Shaping a minibinder for a Rhabditida PDZ domain

A phenylalanine on one strand of the target offers its aromatic ring to a binder, with a methionine and a proline on a neighboring loop and two arginines nearby. The target is a PDZ domain-containing protein from Rhabditida, and the sequence used here may be just one domain of it.

Target sequence: MFLIQDGPIISVELERGVRGFGFSIRGGQEFGAMPLFVLRIAEDGPAAIDGRLRVGDQLISINGRDTKGLTHEEAIQLIKQHPTVRLTVRRHKLP

Starting minibinder, 91 residues: SEEEEFFAFGEKEGRSDERAVIVALSWILKYNPRLRRKFRRIIRKARRGEEGAREELRRELRRLGFDEQEVDLAYDYLVKLLEEEEEEEKQ

A model of the two together, with the target as the first chain:
């Protein structure tokens, strides 16, 4: 099997640390075919310490808001809006 | 642009890795058949050594949000996928 398969939805709640939540994203509506994905997770940051988030997770919602149609910048602003962030992500299965 | 190269969160401490490229690219190819055909065509031209094919690939990948470091990983993965597809079509 050469293409990914759908995987589970995972809920993650993080508290902002000194340098943010400790993850970055790629994608957004302005890139057309690229949805929002977790791009990097900072070593020893809040996301890494929590342990649930993984590079490659697709962001489905941010603080309850569906990510469909969000630009990259809009998604960043939603993530930064509060001292905590609630994410739901889809973890795709690699072949 | 700055968006394509860096994010505010954990930039110094995090790196793009092979998983970030493979998951994103695999998703795109699964849900975008026309783009999959386009990449297949470009990769075949690049493998034949056609001038400009690698730069065409870089432009298309950058339009999708991949950075310069990720382009080489994406190329290797695309070649692997196309070779596997060609072998399956023979069977």
């Amino acid at each position: 099997m050469f293409l990914i398969q759908d995987g589970p939805i995972i809920s993650v709640e993080l508290e902002r640390g000194v340098r943010g939540f400790g993850f970055s994203i790629r994608g957004g509506q302005e890139f057309g075919a690229m949805p929002l994905f977790v791009l990097r997770i900072a070593e020893d940051g809040p996301a890494a310490i929590d342990g649930r988030l993984r590079v490659g997770d697709q962001l489905i919602s941010i603080n309850g808001r569906d990510t469909k149609g969000l630009t990259h910048e809009e998604a960043i602003q939603l993530i930064k809006q509060h001292p905590t962030v609630r994410l739901t992500v889809r973890r795709h299965k690699l072949p | 642009s700055e968006e394509e190269e860096f994010f505010a969160f954990g930039e110094k401490e995090g790196r793009s890795d092979e998983r970030a490229v493979i998951v994103a690219l695999s998703w795109i190819l699964k849900y975008n058949p026309r783009l999959r055909r386009k990449f297949r065509r470009i990769i075949r031209k690049a493998r034949r050594g056609e001038e400009g094919a690698r730069e065409e690939l870089r432009r298309e990948l950058r339009r999708l949000g991949f950075d310069e470091q990720e382009v080489d990983l994406a190329y290797d993965y695309l070649v692997k996928l196309l070779e596997e597809e060609e072998e399956e079509e023979k069977q």

Every structure and binding outcome here is computed, and none is measured. That phenylalanine is target Phe37, and the binder's second helix lies across it, while the fifth helix meets target Phe2. All mutations are in the binder. Each variant is built on, and compared with, the current lead, which at first is the starting design.

Variant 1 combines E5M and A24M. Binder Glu5, in the first helix, has no lasting contact, while Ala24, in the second, rests against target Met34 and Phe37. In which direction does the pair push binding?

Prediction: Downward. Met5 stays free, and Met24 touches target Arg26 and Phe37, while binder Phe66 loses its contact with that arginine. The longer side chain at 24 may crowd a snug spot, though neither mutation is tested alone.

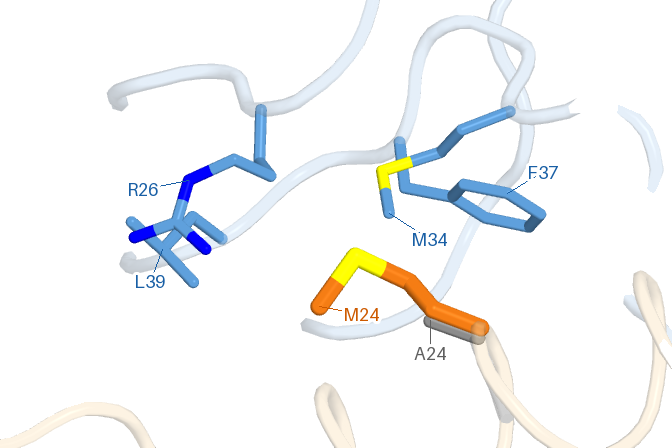
A24M, with the old side chain in gray, the new one in orange, and target Arg26, Met34, Phe37 and Leu39 in blue. Each close-up shows one of several predicted models, with close polar atoms joined by dashes; the description keeps to bonds found in a majority of the models.

Variant 2 carries F7L and R40M. Binder Phe7, in the first helix, lies against target Ser24, and binder Arg40, in the third, has no regular partner on the target. Is this version a better binder than the current lead?

Prediction: Yes, it is the better binder, and both mutations carry forward. Leu7 keeps target Ser24 and adds target Arg40. Binder Ser26 and Tyr77 gain hydrogen bonds to the backbone of target Ile4 and Phe2, respectively. The smaller leucine may let the binder settle more closely, but the credit belongs to the pair.

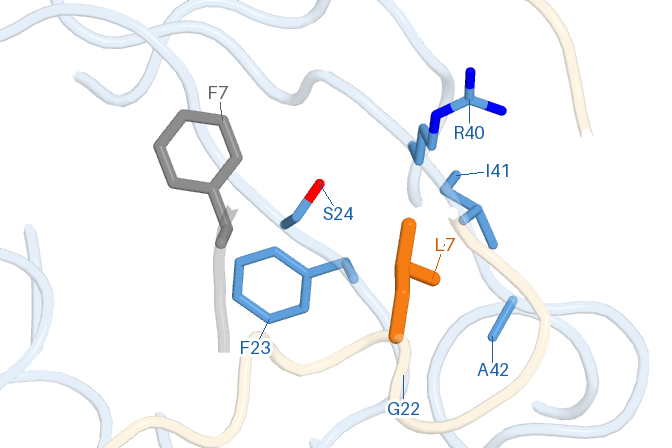
F7L near target Ser24 and Arg40, with the old binder laid onto the new pose.

Variant 3 makes S1W and R36L. Binder Ser1, at the chain's start, grazes target Lys80, and Arg36, in the third helix, grazes target Met1 and Leu3. Is the pair a help, a hindrance, or neither?

Prediction: A large hindrance. The binder can no longer be placed reliably on the target, so there are no new contacts to show which mutation is responsible.

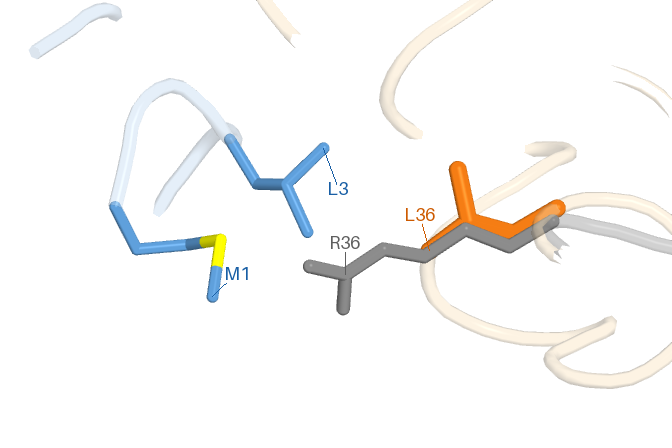
R36L near target Met1 and Leu3, with the variant laid onto the earlier pose.

Variant 4 changes binder Ile28, which sits in the second helix against target Ala33 and Met34. If we make I28V, do we lose affinity?

Prediction: No, we gain it, and I28V joins the current lead. Val28 touches the same target residues. Valine keeps the branched, nonpolar shape with one carbon fewer, which may fit this loop more comfortably.

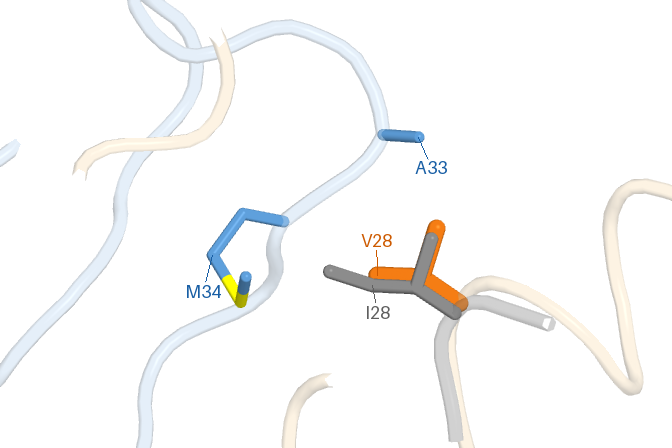
I28V beside target Ala33 and Met34.

Variant 5 pairs E5M with W27Y. Binder Glu5 has no settled contact. Trp27, in the second helix, nestles among target Ile4, Pro35, Phe37, Gln58 and His92 and hydrogen-bonds to Gln58. Which way does binding move?

Prediction: Downward. Met5 reaches target Ser24, and Tyr27 keeps the packing partners but bonds to the backbone of target Gly56. The pose shifts, and binder Arg19 and Ser26 lose their bonds to target Val55 and Ile4. These losses may outweigh the new contacts, and either mutation could be the cause.

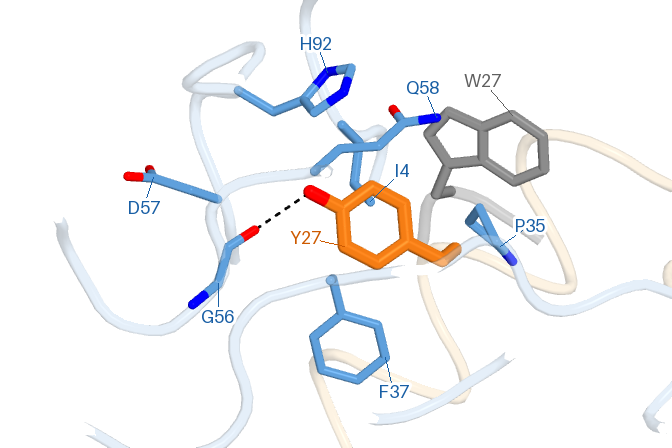
W27Y among target Ile4, Pro35, Phe37, Gly56, Gln58 and His92.

Variant 6 is S26T. Binder Ser26, in the second helix, fits against target Leu3 and Ile4 and hydrogen-bonds to the Ile4 backbone. Does the threonine version bind better than the current lead?

Prediction: No, it is a far poorer binder. No dependable pose emerges. Threonine keeps the hydroxyl, so its extra methyl group probably finds no room this close to the target's backbone.

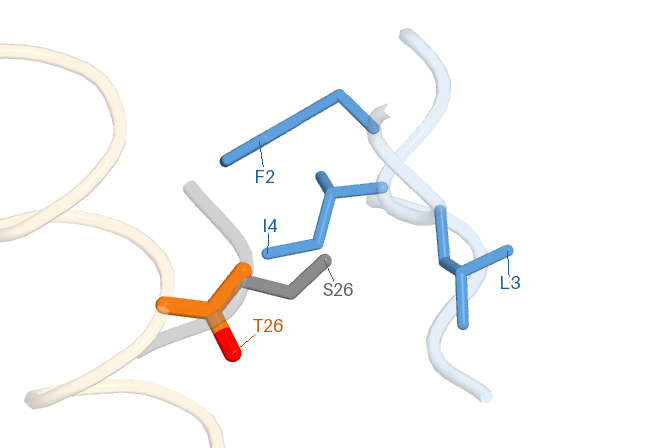
S26T beside target Phe2, Leu3 and Ile4.

Variant 7 is K30I. Binder Lys30, one helical turn beyond Ser26, also hydrogen-bonds to the backbone of target Ile4. What is the verdict: a help, a hindrance, or neither?

Prediction: A large hindrance. Ile30 presses against target Phe2 and Ile4, but its side chain cannot form a hydrogen bond. The binder shifts, and its Arg19, Ser26 and Trp27 lose hydrogen bonds too, suggesting that the lysine helps hold the helix in register.

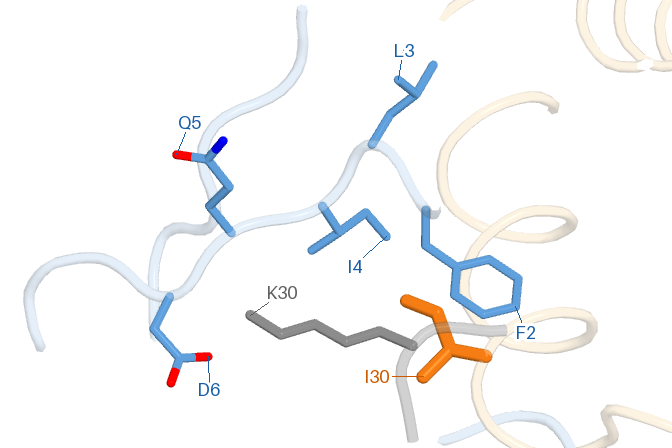
K30I beside the target stretch from Phe2 to Asp6.

Variant 8 reverses two charges. Binder Glu2, in the first helix, makes no consistent contact, while Lys30 bonds to the backbone of target Ile4. If we make E2K and K30E, do we lose affinity?

Prediction: Yes, affinity falls sharply. The binder's placement becomes uncertain. Glutamate cannot donate a hydrogen bond as lysine does and might repel target Asp6, although E2K may also contribute.

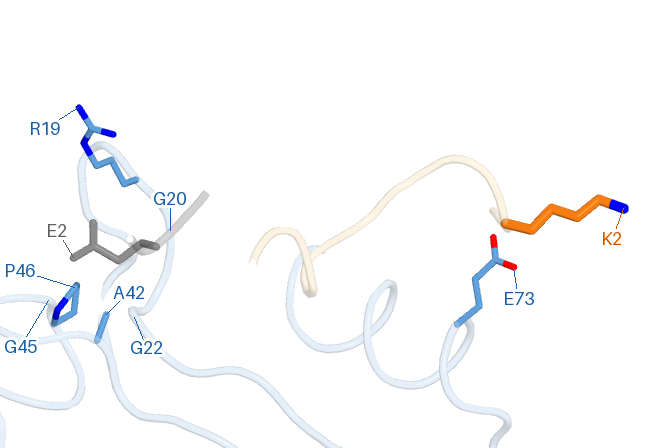
E2K with target Arg19, Gly20, Ala42 and Glu73, the variant laid onto the earlier pose.

Variant 9 brings F6Q and L64T. Binder Phe6, in the first helix, leans on target Phe23, Ile79 and Lys80. Binder Leu64, in the fourth, brushes target Phe31 and Met34. In which direction do they push binding?

Prediction: Downward. Gln6 only skims target Lys80, and Thr64 remains marginal. The pose moves, costing binder Ser26 and Tyr31 their hydrogen bonds. Lost nonpolar packing at position 6 is a plausible cause, but it is not isolated.

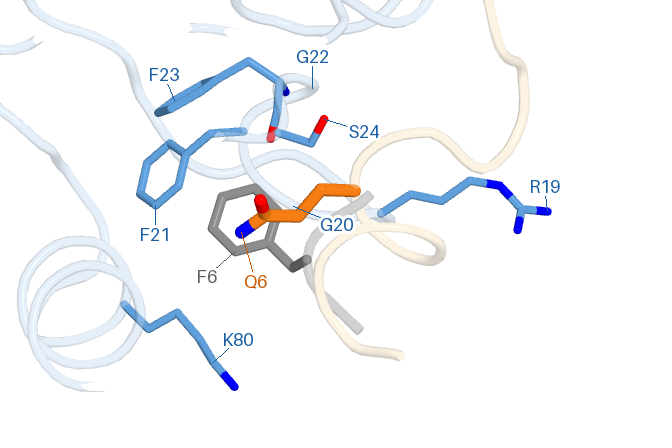
F6Q near target Gly20, Phe23 and Lys80, with the old binder laid onto the new pose.

Variant 10 is A24R, at the binder alanine that faces target Met34 and Phe37. Is this a better binder than the current lead?

Prediction: No, it is much poorer. Arg24 keeps those contacts but brings its positive charge close to target Arg26, which again loses touch with binder Phe66. Crowding would fit both the methionine and arginine results, with repulsion probably adding to the cost here.

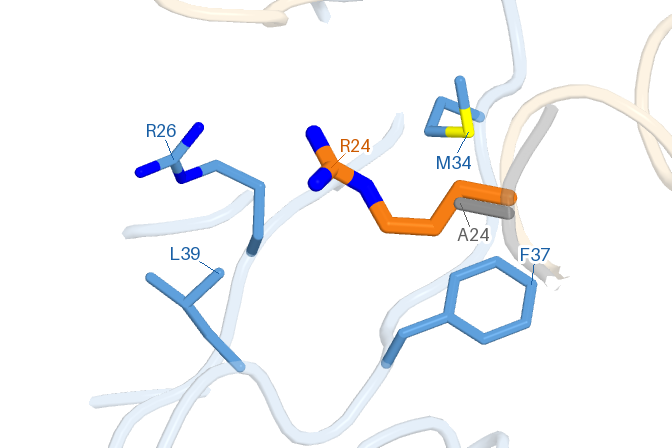
A24R among target Arg26, Met34, Phe37 and Leu39.

Variant 11 is V28W, where binder Val28 meets target Ala33 and Met34. Does tryptophan help, hinder, or do neither?

Prediction: It hinders. Trp28 keeps target Met34 and trades Ala33 for Gly32, bonding to its backbone, while binder Tyr31 loses its bond to target Asp6. Valine outranks both isoleucine and tryptophan, so this spot seems to prefer a compact side chain.

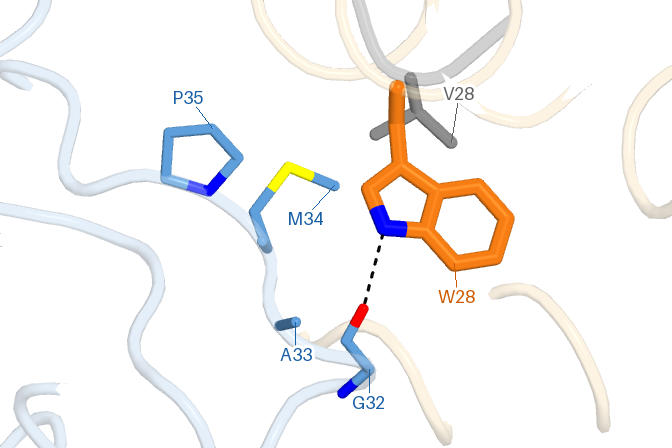
V28W beside target Gly32, Ala33, Met34 and Pro35.

Variant 12 alters binder Glu2, which has no steady partner, and Phe66, a loop residue lying against target Arg26 and Met34. Do E2F and F66I cost us affinity?

Prediction: Yes, a great deal. The new binder Phe2 just reaches target Ile76, Ile66 holds no contact, and binder Arg19 loses its bond to target Val55. Isoleucine may be too short to stand in for the ring at 66, though the two mutations cannot be separated.

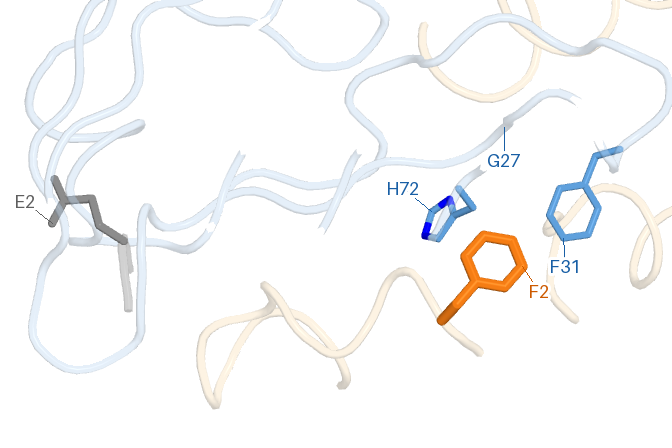
E2F with target Gly27, Phe31 and His72, the old binder laid onto the new pose.

Variant 13 puts R19V and K30D in the second helix. Binder Arg19 touches target Leu94 and bonds to the backbone of target Val55, as Lys30 does to that of target Ile4. Which way does binding go?

Prediction: Steeply downward. Val19 merely touches target Val55. Asp30 bonds to the backbone of target Leu3 and Ile4, but in a shifted pose where binder Trp27 leaves target Phe37. Shortening both polar anchors may pull the helix off its seat.

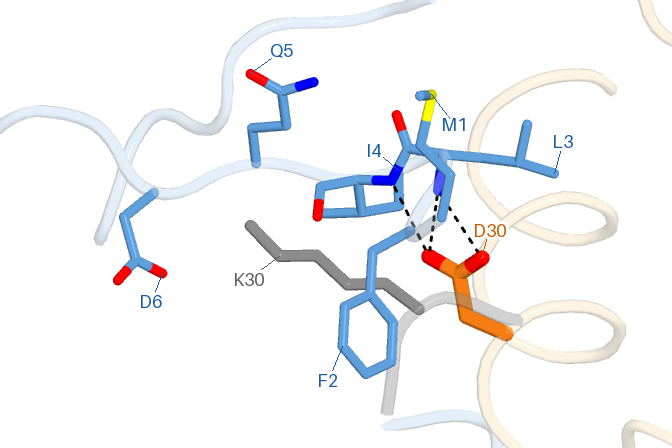
K30D beside the target stretch from Met1 to Asp6.

Variant 14 combines W27Y and N32H. Binder Trp27 sits among target Ile4, Pro35, Phe37, Gln58 and His92, and Asn32, in the following loop, hardly reaches target Ala33. Is this version a better binder than the current lead?

Prediction: Yes, it is better, and both mutations are kept. Tyr27 gives up target Gln58 but retains the other partners, and His32 settles against target Ala33. Binder Arg19 gains a bond to the backbone of target His92, and binder Ile22 and Leu29 add packing. Since W27Y loses alongside E5M, the accompanying mutation seems to matter, and tyrosine alone cannot take the credit.

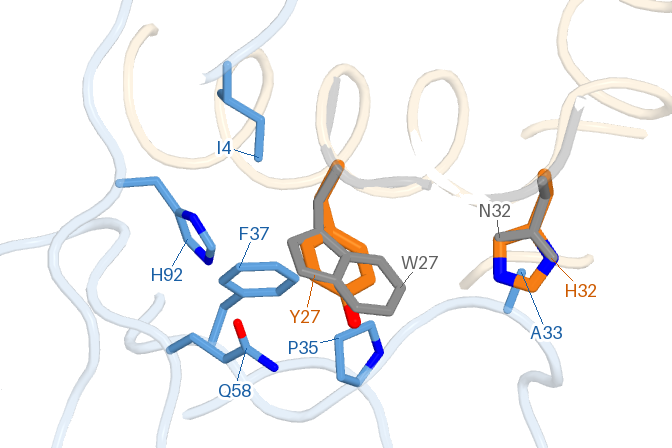
W27Y and N32H with target Ile4, Ala33, Pro35, Phe37, Gln58 and His92.

Variant 15 carries E4K and L81Y. Binder Glu4, in the first helix, has no lasting contact, and Leu81, in the fifth, rests on target Phe2 and Leu3. Are they a help, a hindrance, or neither?

Prediction: Neither, really, so the current lead stands. Lys4 finds no partner and Tyr81 keeps the leucine's contacts, suggesting room for either bulky side chain.

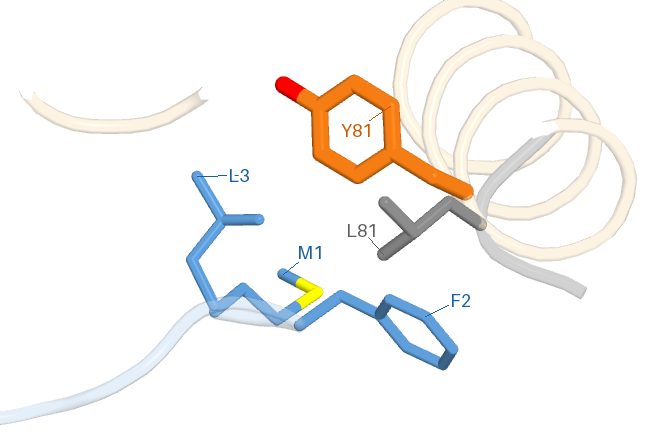
L81Y beside target Met1, Phe2 and Leu3.

Variant 16 changes binder Asp67, a loop residue now only in glancing contact with target Arg40. If we make D67T, do we lose affinity?

Prediction: No, affinity is about the same, and the current lead stays. Thr67 has no steady contact, while binder Glu11 forms a salt bridge with target Arg40, which may compensate.

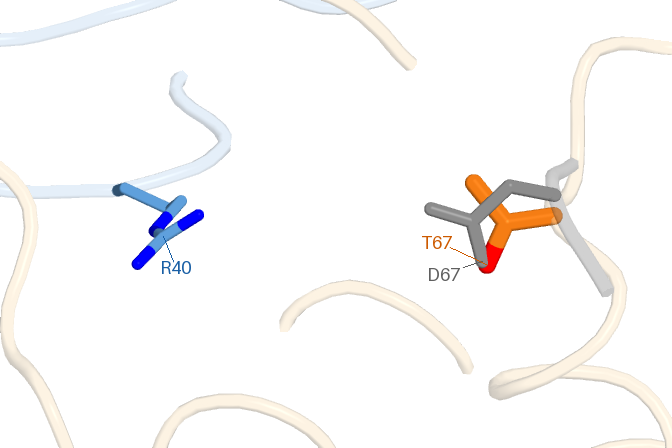
D67T near target Arg40.

Variant 17 makes Y27I and F66Y. Binder Tyr27 contacts target Ile4, Pro35, Phe37 and His92, and binder Phe66 contacts target Arg26 and Met34. In which direction does the pair push binding?

Prediction: Far downward. Ile27 touches target Pro35, Gln58 and His92 but misses Ile4 and Phe37, and Tyr66 keeps only target Met34. Binder Val23 also parts from target Phe37. Losing the ring at 27 may hollow out the interface, though the added hydroxyl at 66 could share the blame.

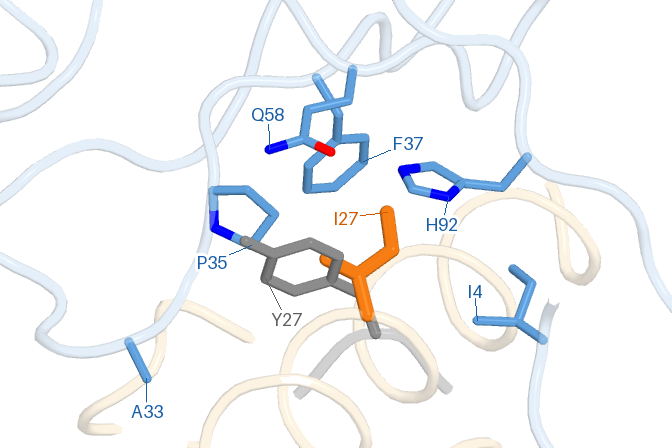
Y27I among target Ile4, Pro35, Phe37, Gln58 and His92.

Variant 18 is R36K. Binder Arg36, in the third helix, now lies against target Met1. Does the lysine version bind better than the current lead?

Prediction: No, it is far poorer. Lys36 only brushes target Leu3. The charge is unchanged, so arginine's reach or flat tip may matter, but the contacts do not explain so large a drop.

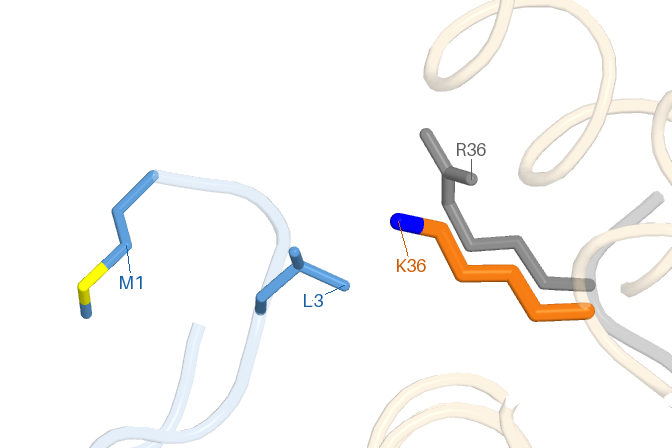
R36K beside target Met1 and Leu3.

Variant 19 is E11N. Binder Glu11, in the loop after the first helix, makes faint contact with target Arg40. What is the verdict: a help, a hindrance, or neither?

Prediction: Neither, and the mutation is not kept. Asn11 has no regular partner, which suggests that the faint contact contributes little.

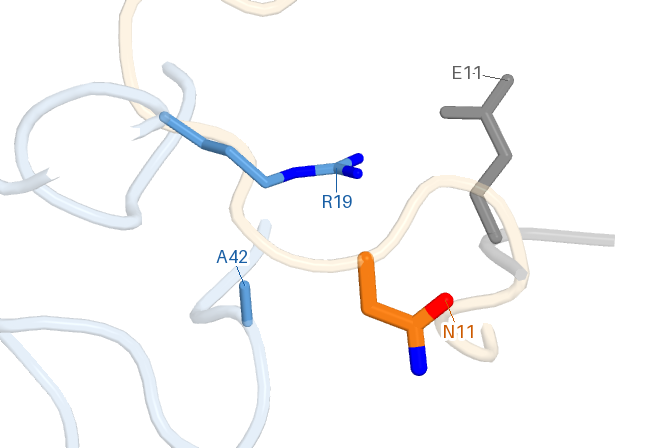
E11N near target Arg19 and Ala42, with the old binder laid onto the new pose.

The best design overall is variant 14, carrying F7L, W27Y, I28V, N32H and R40M. It is predicted to bind far better than the start, with a confidently modelled interface.

Final sequence: SEEEEFLAFGEKEGRSDERAVIVALSYVLKYHPRLRRKFMRIIRKARRGEEGAREELRRELRRLGFDEQEVDLAYDYLVKLLEEEEEEEKQ

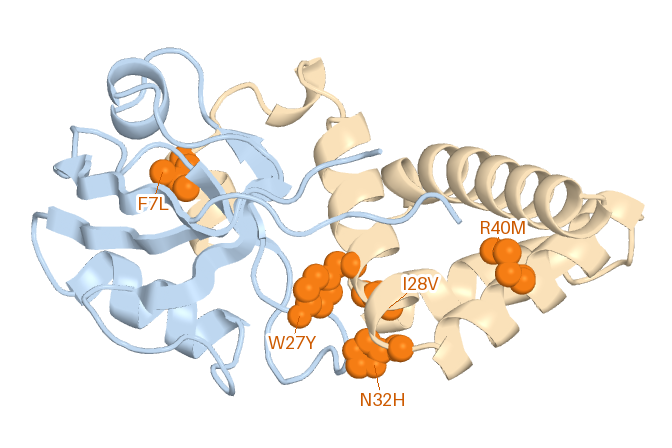
The whole final complex, with the target in pale blue, the binder in pale orange, and side chains that differ from the start as orange spheres.

The predictions favor a binder whose second helix fits closely over target Met34, Pro35 and Phe37. That means compact nonpolar side chains at binder Val23, Ala24 and Val28, around an aromatic ring at 27. They also favor polar anchors to the target's backbone, from binder Arg19 to target Val55 and His92, and from binder Ser26 and Lys30 to target Ile4.

Around this core, the favored design keeps binder Phe6, places Phe66 against target Arg26 and Met34, and holds Arg36 by target Met1. Binder Leu7 and His32 each arrive as half of a successful pair, while binder positions 4, 11, 67 and 81 tolerate the changes tried. The predictions argue against bulk at 24 or 28, positive charge beside target Arg26, branching at 26, and replacing Lys30. Even a swap that looks conservative, or one that adds a hydrogen bond, can lower predicted affinity on this closely fitted surface.